User: The target is a DUF4760 domain-containing protein from Phycisphaerales: MITYTLILQTVGSLTGVATSTSLIIAYRHLRLVNRNSQIAFEDALSREFRQVVNRLPLRALLGESLTDAELSASLTSFYWYFDLTNEQVFLRRHGRVSALTWRNWSEGVERTMRRPAFARAWSELDAGAVGVFNDLRRFVDEGFGADPIEWRSSRARGGSKDSAGLSRSPVRTRQSVRLGRRLSGSIPLAPWRRRSRG

The starting antibody Fv, with heavy (HC) and light (LC) chains each numbered sequentially, is: VH: QVQLQESGGGLVNLGGSMTLSCVASGFTSSRDYFSWVRQTPEKTLELVAAIVPGLDVKYYPDTLKGRVTISRDNAKKTLYLQMSSLNFEDTALYYCARSQDRSRALDYWGQGTTVTVSS VL: DIELTQSPPSLPVSLGDQVSISCRSSQSSYHPLIESLFHWYLQKPGQSPKLVIYKASNRASGVPDRFSGSGSGTDFTLKISRVAAEDLGLYFCSQTLGLIITFGSGTKLEIK

Co-folded model of the target and the binder:
Amino acid sequence: MITYTLILQTVGSLTGVATSTSLIIAYRHLRLVNRNSQIAFEDALSREFRQVVNRLPLRALLGESLTDAELSASLTSFYWYFDLTNEQVFLRRHGRVSALTWRNWSEGVERTMRRPAFARAWSELDAGAVGVFNDLRRFVDEGFGADPIEWRSSRARGGSKDSAGLSRSPVRTRQSVRLGRRLSGSIPLAPWRRRSRG
Amino acid sequence: QVQLQESGGGLVNLGGSMTLSCVASGFTSSRDYFSWVRQTPEKTLELVAAIVPGLDVKYYPDTLKGRVTISRDNAKKTLYLQMSSLNFEDTALYYCARSQDRSRALDYWGQGTTVTVSS
Amino acid sequence: DIELTQSPPSLPVSLGDQVSISCRSSQSSYHPLIESLFHWYLQKPGQSPKLVIYKASNRASGVPDRFSGSGSGTDFTLKISRVAAEDLGLYFCSQTLGLIITFGSGTKLEIK
């Protein structure tokens, strides 16, 4: 009787410890996988920015103004720079990046966009790019001081925004916008029902 | 409804300077495109300066670059044009104009203020 | 360096006539990302210019449907189907190419 009870209590305790240990290990592995996925994504985005920046005139990067000819020759590269920058704002609006990462990105965005050549290129592209750069445009228009994640909370009174964020892939959205053929023809601004998405 | 009123015109000596003002009343937006457009005695129109929304990028035609400055005071809802080294070709009726649309179609114009450059 | 050539420079009409004013630009867009947009303005005697047509074919607010615009590329046309007295004055085409706004030389619509 007592020996049976002691064996049963010992087995129950060992099972409890093993279960708790397995949950802690699983939690730590999930955190590590999530961290590694985040690092890999940020590295991929950083590589895309380096590729685009390498095609920009050095004078623009150093804060000098561009001639009209230099701007024209580089305008496609500025477009992709702003497309990637808009993705950064989009990712923060959807809660895909931390507040610390956003602070670092937003400071870099403001500093770079206020450079004369970038400001000039933005003014040209912002005017013609209906339905594109919506998140970046809002961030610029609000003076680079907003935190885009708060844009979701003003819309999320129903409390269902977590599922909406999961159903949207930033990579697929960015890939579908990156169509050189559409850029070489008339920009198809007429089907810009996407304005309703903000 | 937006209304624009220019002021500061008049007679100016050759080589002199001028500052024009444009007061906007009614509804305005940070997305408004503002410009100065002048009309010569021959009735031709030409852009003198623009301030583009977003980052407030300023544009000047190459023939005027270096002696023209556009600025605005959002608190006073006032747009300014400063020109220096005035010559006879600067004699014109100066309009302040606005576009709310990305088309840069100037949908509101002021009544204009005349600048006459004399010797 | 954009030139807008309007023709004719003067257009004498009778009320009720159908008229066309043409505008040709020396330059189309120099980059696929830079849209070239055309607008039409009317300046009545003693008044400031007023927008009539924007983006080639869209009537501005308050503009009668007798005004229509058409064209593409570098060639644009303003048509008035039945000229009224209030339509008389000086017409300007305008091209917006990036940050640059250029105006045509003008067409004076006046009574014969």

All structures and outcomes here are computed predictions, not measurements.

LC Gly98 grazes target Glu124. Briefly, what does G98L do to binding?

Advisor: Impairs it, in the prediction. Leucine rests against Glu124 and the binder shifts, suggesting little room for a side chain. The starting design remains the current lead.

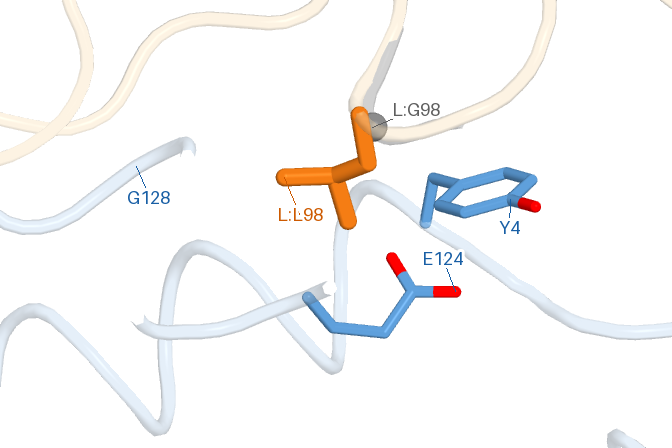
LC G98L near target Glu124 and Gly128, with the old residue gray, the new orange and the target blue. These views use one predicted model apiece and draw its polar contacts as dashes; the text goes by what most predictions agree on, which may be fewer bonds.

User: HC Gly54 grazes target Val140 and Asp141, HC Leu55 contacts target Met113, Ala119, Trp122, Val140 and Phe144, and HC Arg102 holds the target's Ala127–Val130 stretch. What are G54N, L55V and R102Y likely to do?

Advisor: Likely diminish binding greatly. No reliable pose emerges, so contacts cannot explain the loss.

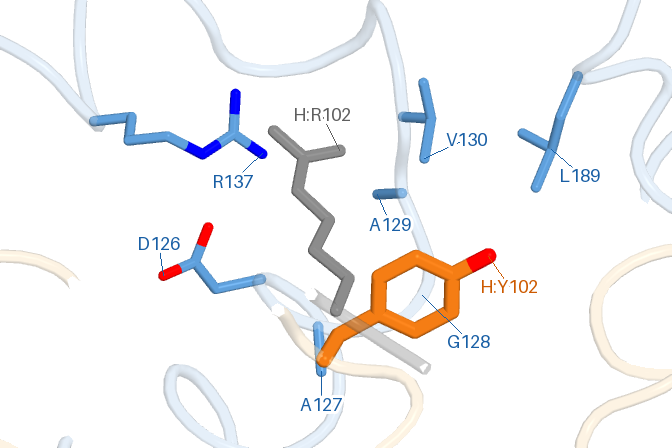
HC R102Y laid onto the earlier pose, near target Asp126–Val130 and Arg137.

User: HC Arg31 salt-bridges target Asp141, and LC Leu33 touches target Leu75, Tyr79 and Leu125. Tell me whether R31G with L33I affects binding.

Advisor: It doesn't appear to in the model, so neither is kept. Glycine loses the bridge and isoleucine retains only Tyr79. HC Arg102 reaches Asp141 in the shifted pose, perhaps compensating.

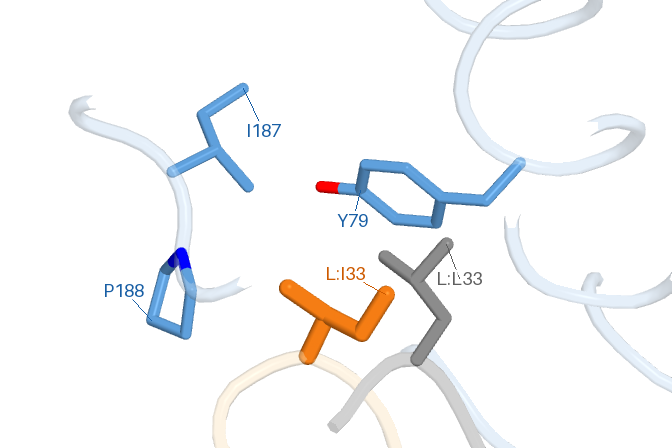
LC L33I near target Tyr79.

User: HC Val52 touches target Ser123, and HC Leu55 occupies the hydrophobic patch around target Trp122. What consequence do V52T and L55F have?

Advisor: Predicted binding becomes stronger, making this design the current lead. Threonine only skims Ser123, while phenylalanine keeps leucine's partners and adds target Arg114. The binder shifts, and HC Lys65 and Arg102 salt-bridge target Asp68 and Asp141, respectively. The ring plausibly fills the patch better, though neither replacement is isolated.

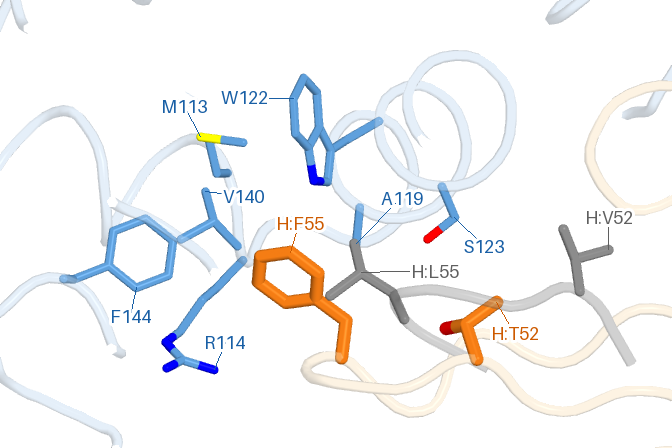
HC L55F and V52T near target Arg114, Trp122, Ser123 and Phe144.

User: HC Thr52 and Gly54 graze target Ser123 and Arg114, respectively; LC Ile100 has no stable contact. Briefly: T52V, G54Q, I100R and binding?

Advisor: They improve it in the model, and all enter the current lead. The restored valine skims Ser123, glutamine hydrogen-bonds to target Val140's backbone, and arginine sits near the similarly charged target Arg120. The pose moves: HC Arg102 and Arg104 bond to the backbones of target Gly128 and Ser123, while some LC contacts with Gly128 disappear. The new bonds may outweigh the repulsion.

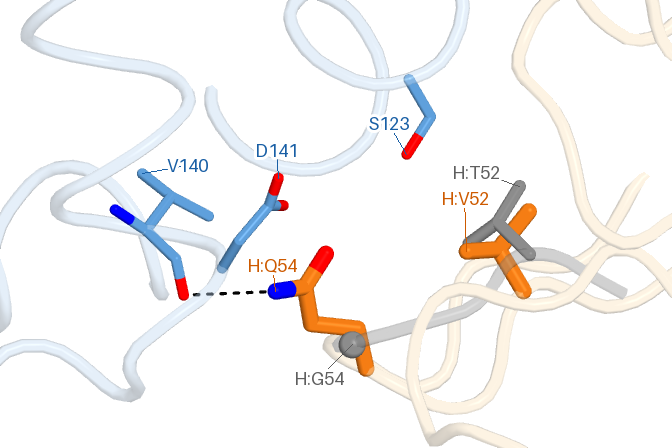
HC G54Q and T52V near target Ser123, Val140 and Asp141.

User: HC Arg102 salt-bridges target Asp126 and Asp141. LC Leu33 touches target Thr76 and Tyr79, and LC Ile34 touches target Leu75 and Glu124. What are R102Y, L33F and I34R likely to do?

Advisor: Likely diminish binding sharply. Tyrosine touches only target Ala127, phenylalanine meets target Tyr79 and Val132, and the new arginine finds no lasting partner. Losing both bridges and isoleucine's packing probably contributes.

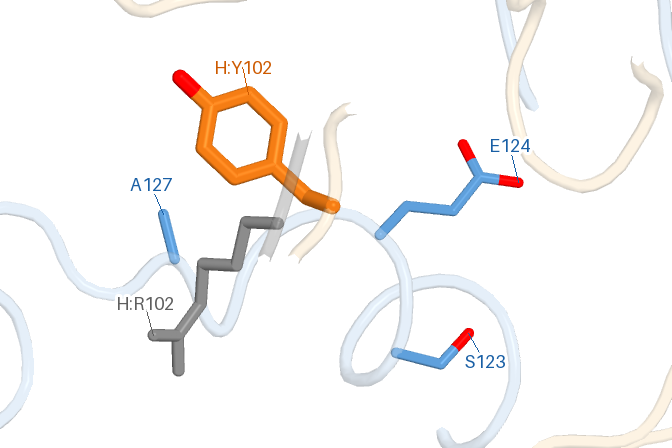
HC R102Y near target Ser123, Glu124 and Ala127.

User: HC Gln54 bonds to target Val140, HC Val57 touches target Ala119, Arg120 and Ser123, and LC His31 holds target Ser72 and Leu75. Tell me whether Q54W, V57Y and H31K affect binding.

Advisor: They seem to: predicted binding weakens greatly. Tryptophan touches Val140 without the hydrogen bond, tyrosine trades Ser123 for target Pro116, and lysine disengages. The larger rings may force the accompanying shift, in which HC Lys65 loses its salt bridge.

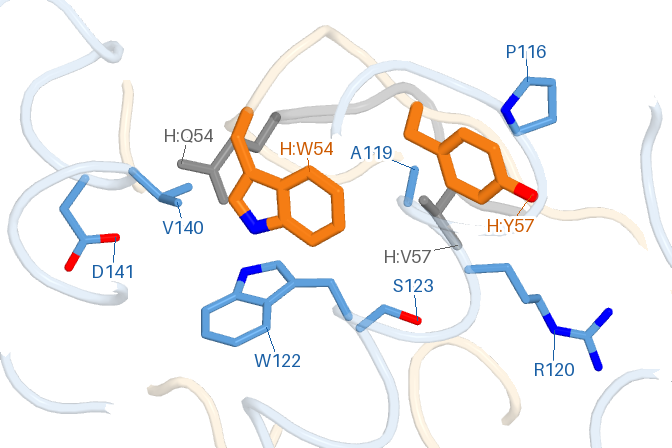
HC Q54W and V57Y near target Pro116, Ala119, Arg120 and Val140.

User: HC Phe55 fills the hydrophobic patch, while HC Gln100 has no regular partner. What consequence do F55D and Q100E have?

Advisor: Modelled binding becomes weaker. Aspartate leaves the patch and hydrogen-bonds to target Ser123; glutamate stays unengaged. A small, charged side chain probably cannot replace the ring's nonpolar packing.

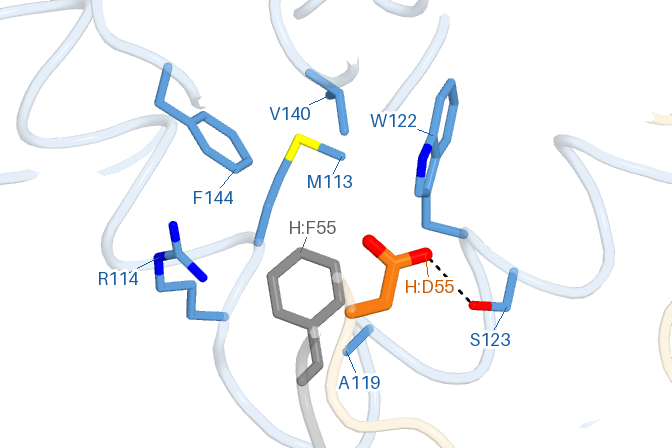
HC F55D near target Trp122, Ser123, Val140 and Phe144.

User: LC Tyr30 hydrogen-bonds to target Glu124, which LC Leu97 brushes. Briefly: Y30M, L97R and binding?

Advisor: They are predicted to impair it. Methionine loses contact, and arginine still only brushes Glu124. LC Ile34 releases that glutamate too, and HC Gln54 loses its bond. The missing tyrosine hydroxyl may be partly responsible.

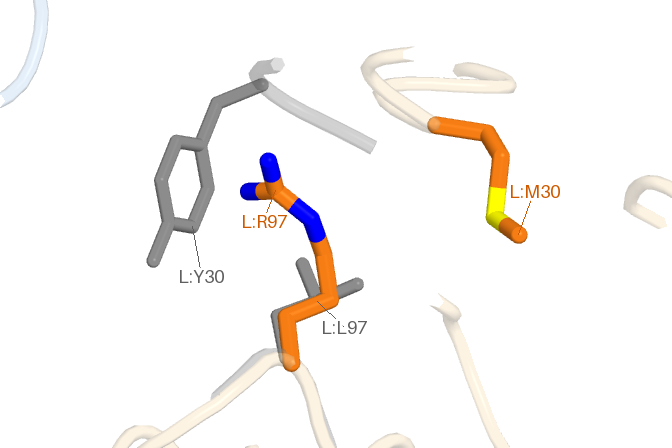
LC Y30M and L97R, with the old binder laid onto the new pose.

User: LC Gly98 skims target Glu124 and Ala127; LC Leu99 lies against target Arg120, Ser123 and Glu124. What are G98R and L99V likely to do?

Advisor: Likely diminish binding severely. Arginine hydrogen-bonds to target Ser72, but valine holds only Glu124, and the shifted HC loses contacts with target Val140 and Arg120. As with G98L, replacing glycine may displace the binder.

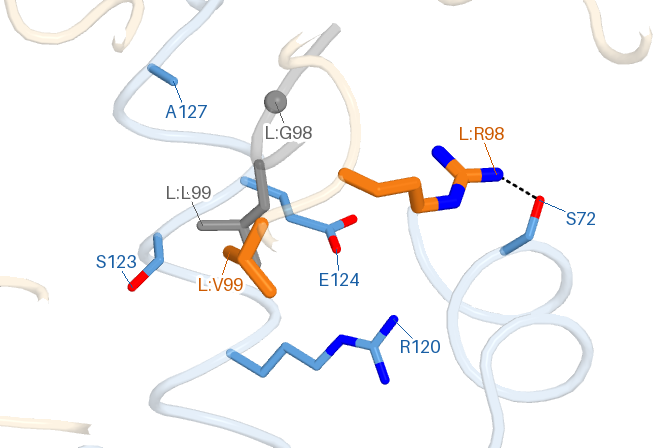
LC L99V and G98R near target Ser72, Arg120 and Glu124.

User: HC Ser30 has no lasting target contact. Tell me whether S30P affects binding.

Advisor: It seems to: computed binding improves, and this becomes the current lead. Proline rests against target Asp141, and HC Gln54's backbone gains a hydrogen bond to target Arg114. Proline may steady the loop in a useful shape.

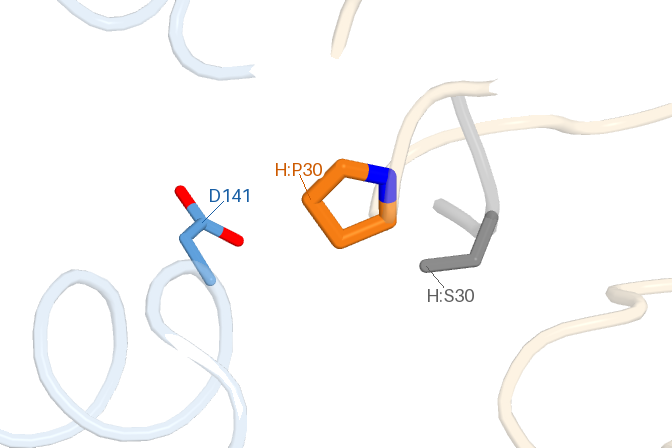
HC S30P near target Asp141.

User: HC Val52 brushes target Ser123, and LC Leu37 sits against target Gly128. What consequence do V52F and L37F have?

Advisor: Predicted binding becomes much weaker. HC Phe52 presses against Ser123, but LC Phe37 merely grazes target Ala127. HC Pro30 loses its contact and HC Gln54 its hydrogen bonds, suggesting that the added bulk disturbs the fit.

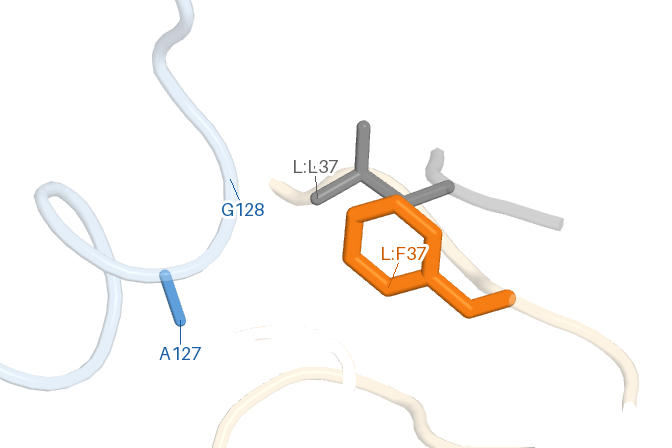
LC L37F near target Ala127 and Gly128.

User: HC Phe55 covers the hydrophobic patch, HC Tyr59 grazes target Arg120, and HC Arg104 holds target Ser123 and Ala127. Briefly: F55H, Y59R, R104N and binding?

Advisor: They greatly impair predicted binding, leaving no trustworthy pose to inspect. Histidine's polarity, repulsion from Arg120 and asparagine's shorter reach are only possible explanations.

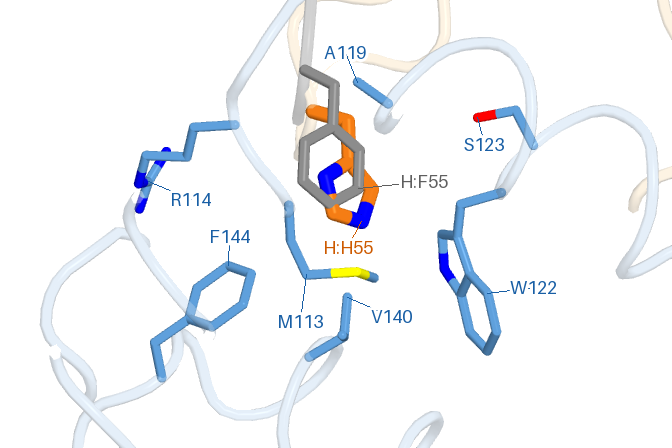
HC F55H near target Trp122, Val140 and Phe144.

User: HC Val57 contacts target Ala119, Arg120 and Ser123; LC Leu33 contacts target Thr76 and Tyr79. What are V57T and L33F likely to do?

Advisor: Likely diminish binding. Threonine hydrogen-bonds to Ser123 but loses Ala119, while phenylalanine adds target Trp80. HC Pro30 disengages, and HC Gln54 exchanges its backbone bonds for a bond to target Asp141. The gains apparently fail to offset the losses.

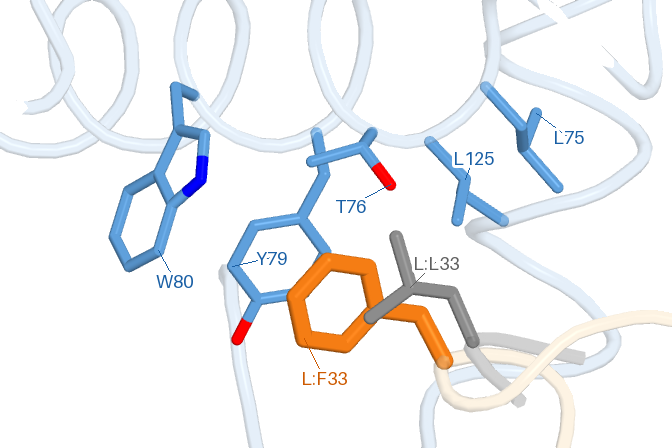
LC L33F near target Thr76, Tyr79 and Trp80.

User: HC Arg31 salt-bridges target Asp141. Tell me whether R31S affects binding.

Advisor: It doesn't appear to in the prediction, so the current lead stands. Serine loses contact, and HC Gln54 switches to Asp141. As with R31G, the bridge looks dispensable, perhaps because HC Arg102 also pairs with that aspartate.

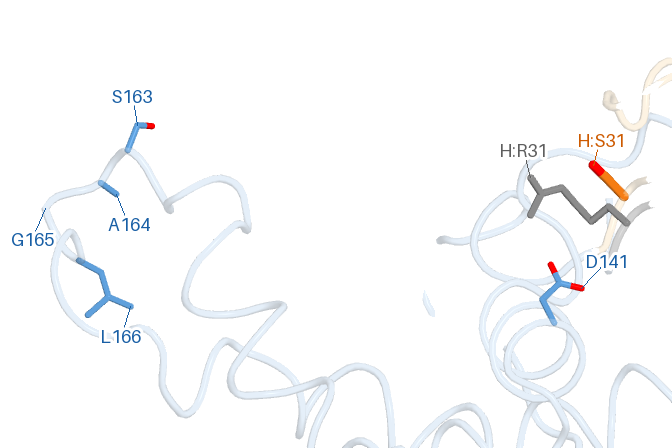
HC R31S near target Asp141 and Ser163–Leu166.

User: Which design is best overall?

Advisor: The one carrying HC S30P, G54Q and L55F with LC I100R, which has a confidently modelled interface and is predicted to bind far better than the start: VH: QVQLQESGGGLVNLGGSMTLSCVASGFTSPRDYFSWVRQTPEKTLELVAAIVPQFDVKYYPDTLKGRVTISRDNAKKTLYLQMSSLNFEDTALYYCARSQDRSRALDYWGQGTTVTVSS VL: DIELTQSPPSLPVSLGDQVSISCRSSQSSYHPLIESLFHWYLQKPGQSPKLVIYKASNRASGVPDRFSGSGSGTDFTLKISRVAAEDLGLYFCSQTLGLRITFGSGTKLEIK

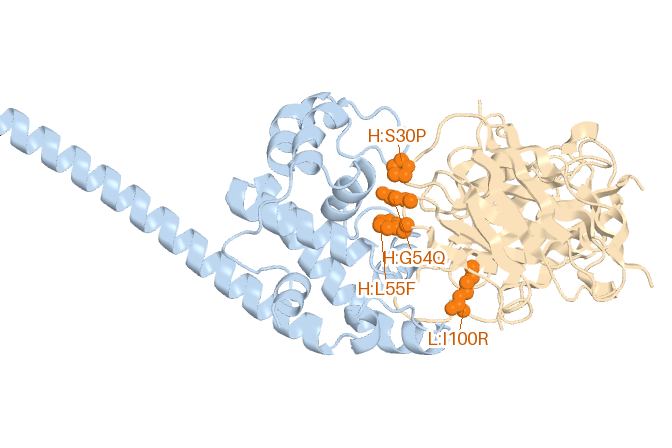
The final complex, target pale blue and binder pale orange, with changed side chains as orange spheres.

User: What does this target want from a binder?

Advisor: The predictions favor a large nonpolar side chain at HC 55, with phenylalanine the best tried, against target Trp122, Val140 and Phe144. Around it they favor HC Gln54 for hydrogen bonding, and compact HC Pro30 and Val57 for packing. Long, positive HC Arg102 pairs with target Asp126 and Asp141, while HC Arg104 reaches the target's backbone. LC Tyr30 and His31 supply hydrogen bonds to target Glu124 and Ser72, supported by aliphatic residues at LC 33, 34, 37 and 99. HC 31 tolerates small residues.

They disfavor bulk at LC Gly98. Less certainly, because these replacements came in groups, they also disfavor polar residues at HC 55, tyrosine at HC 102, and aromatic rings at HC 52, 54 and 57 or LC 37.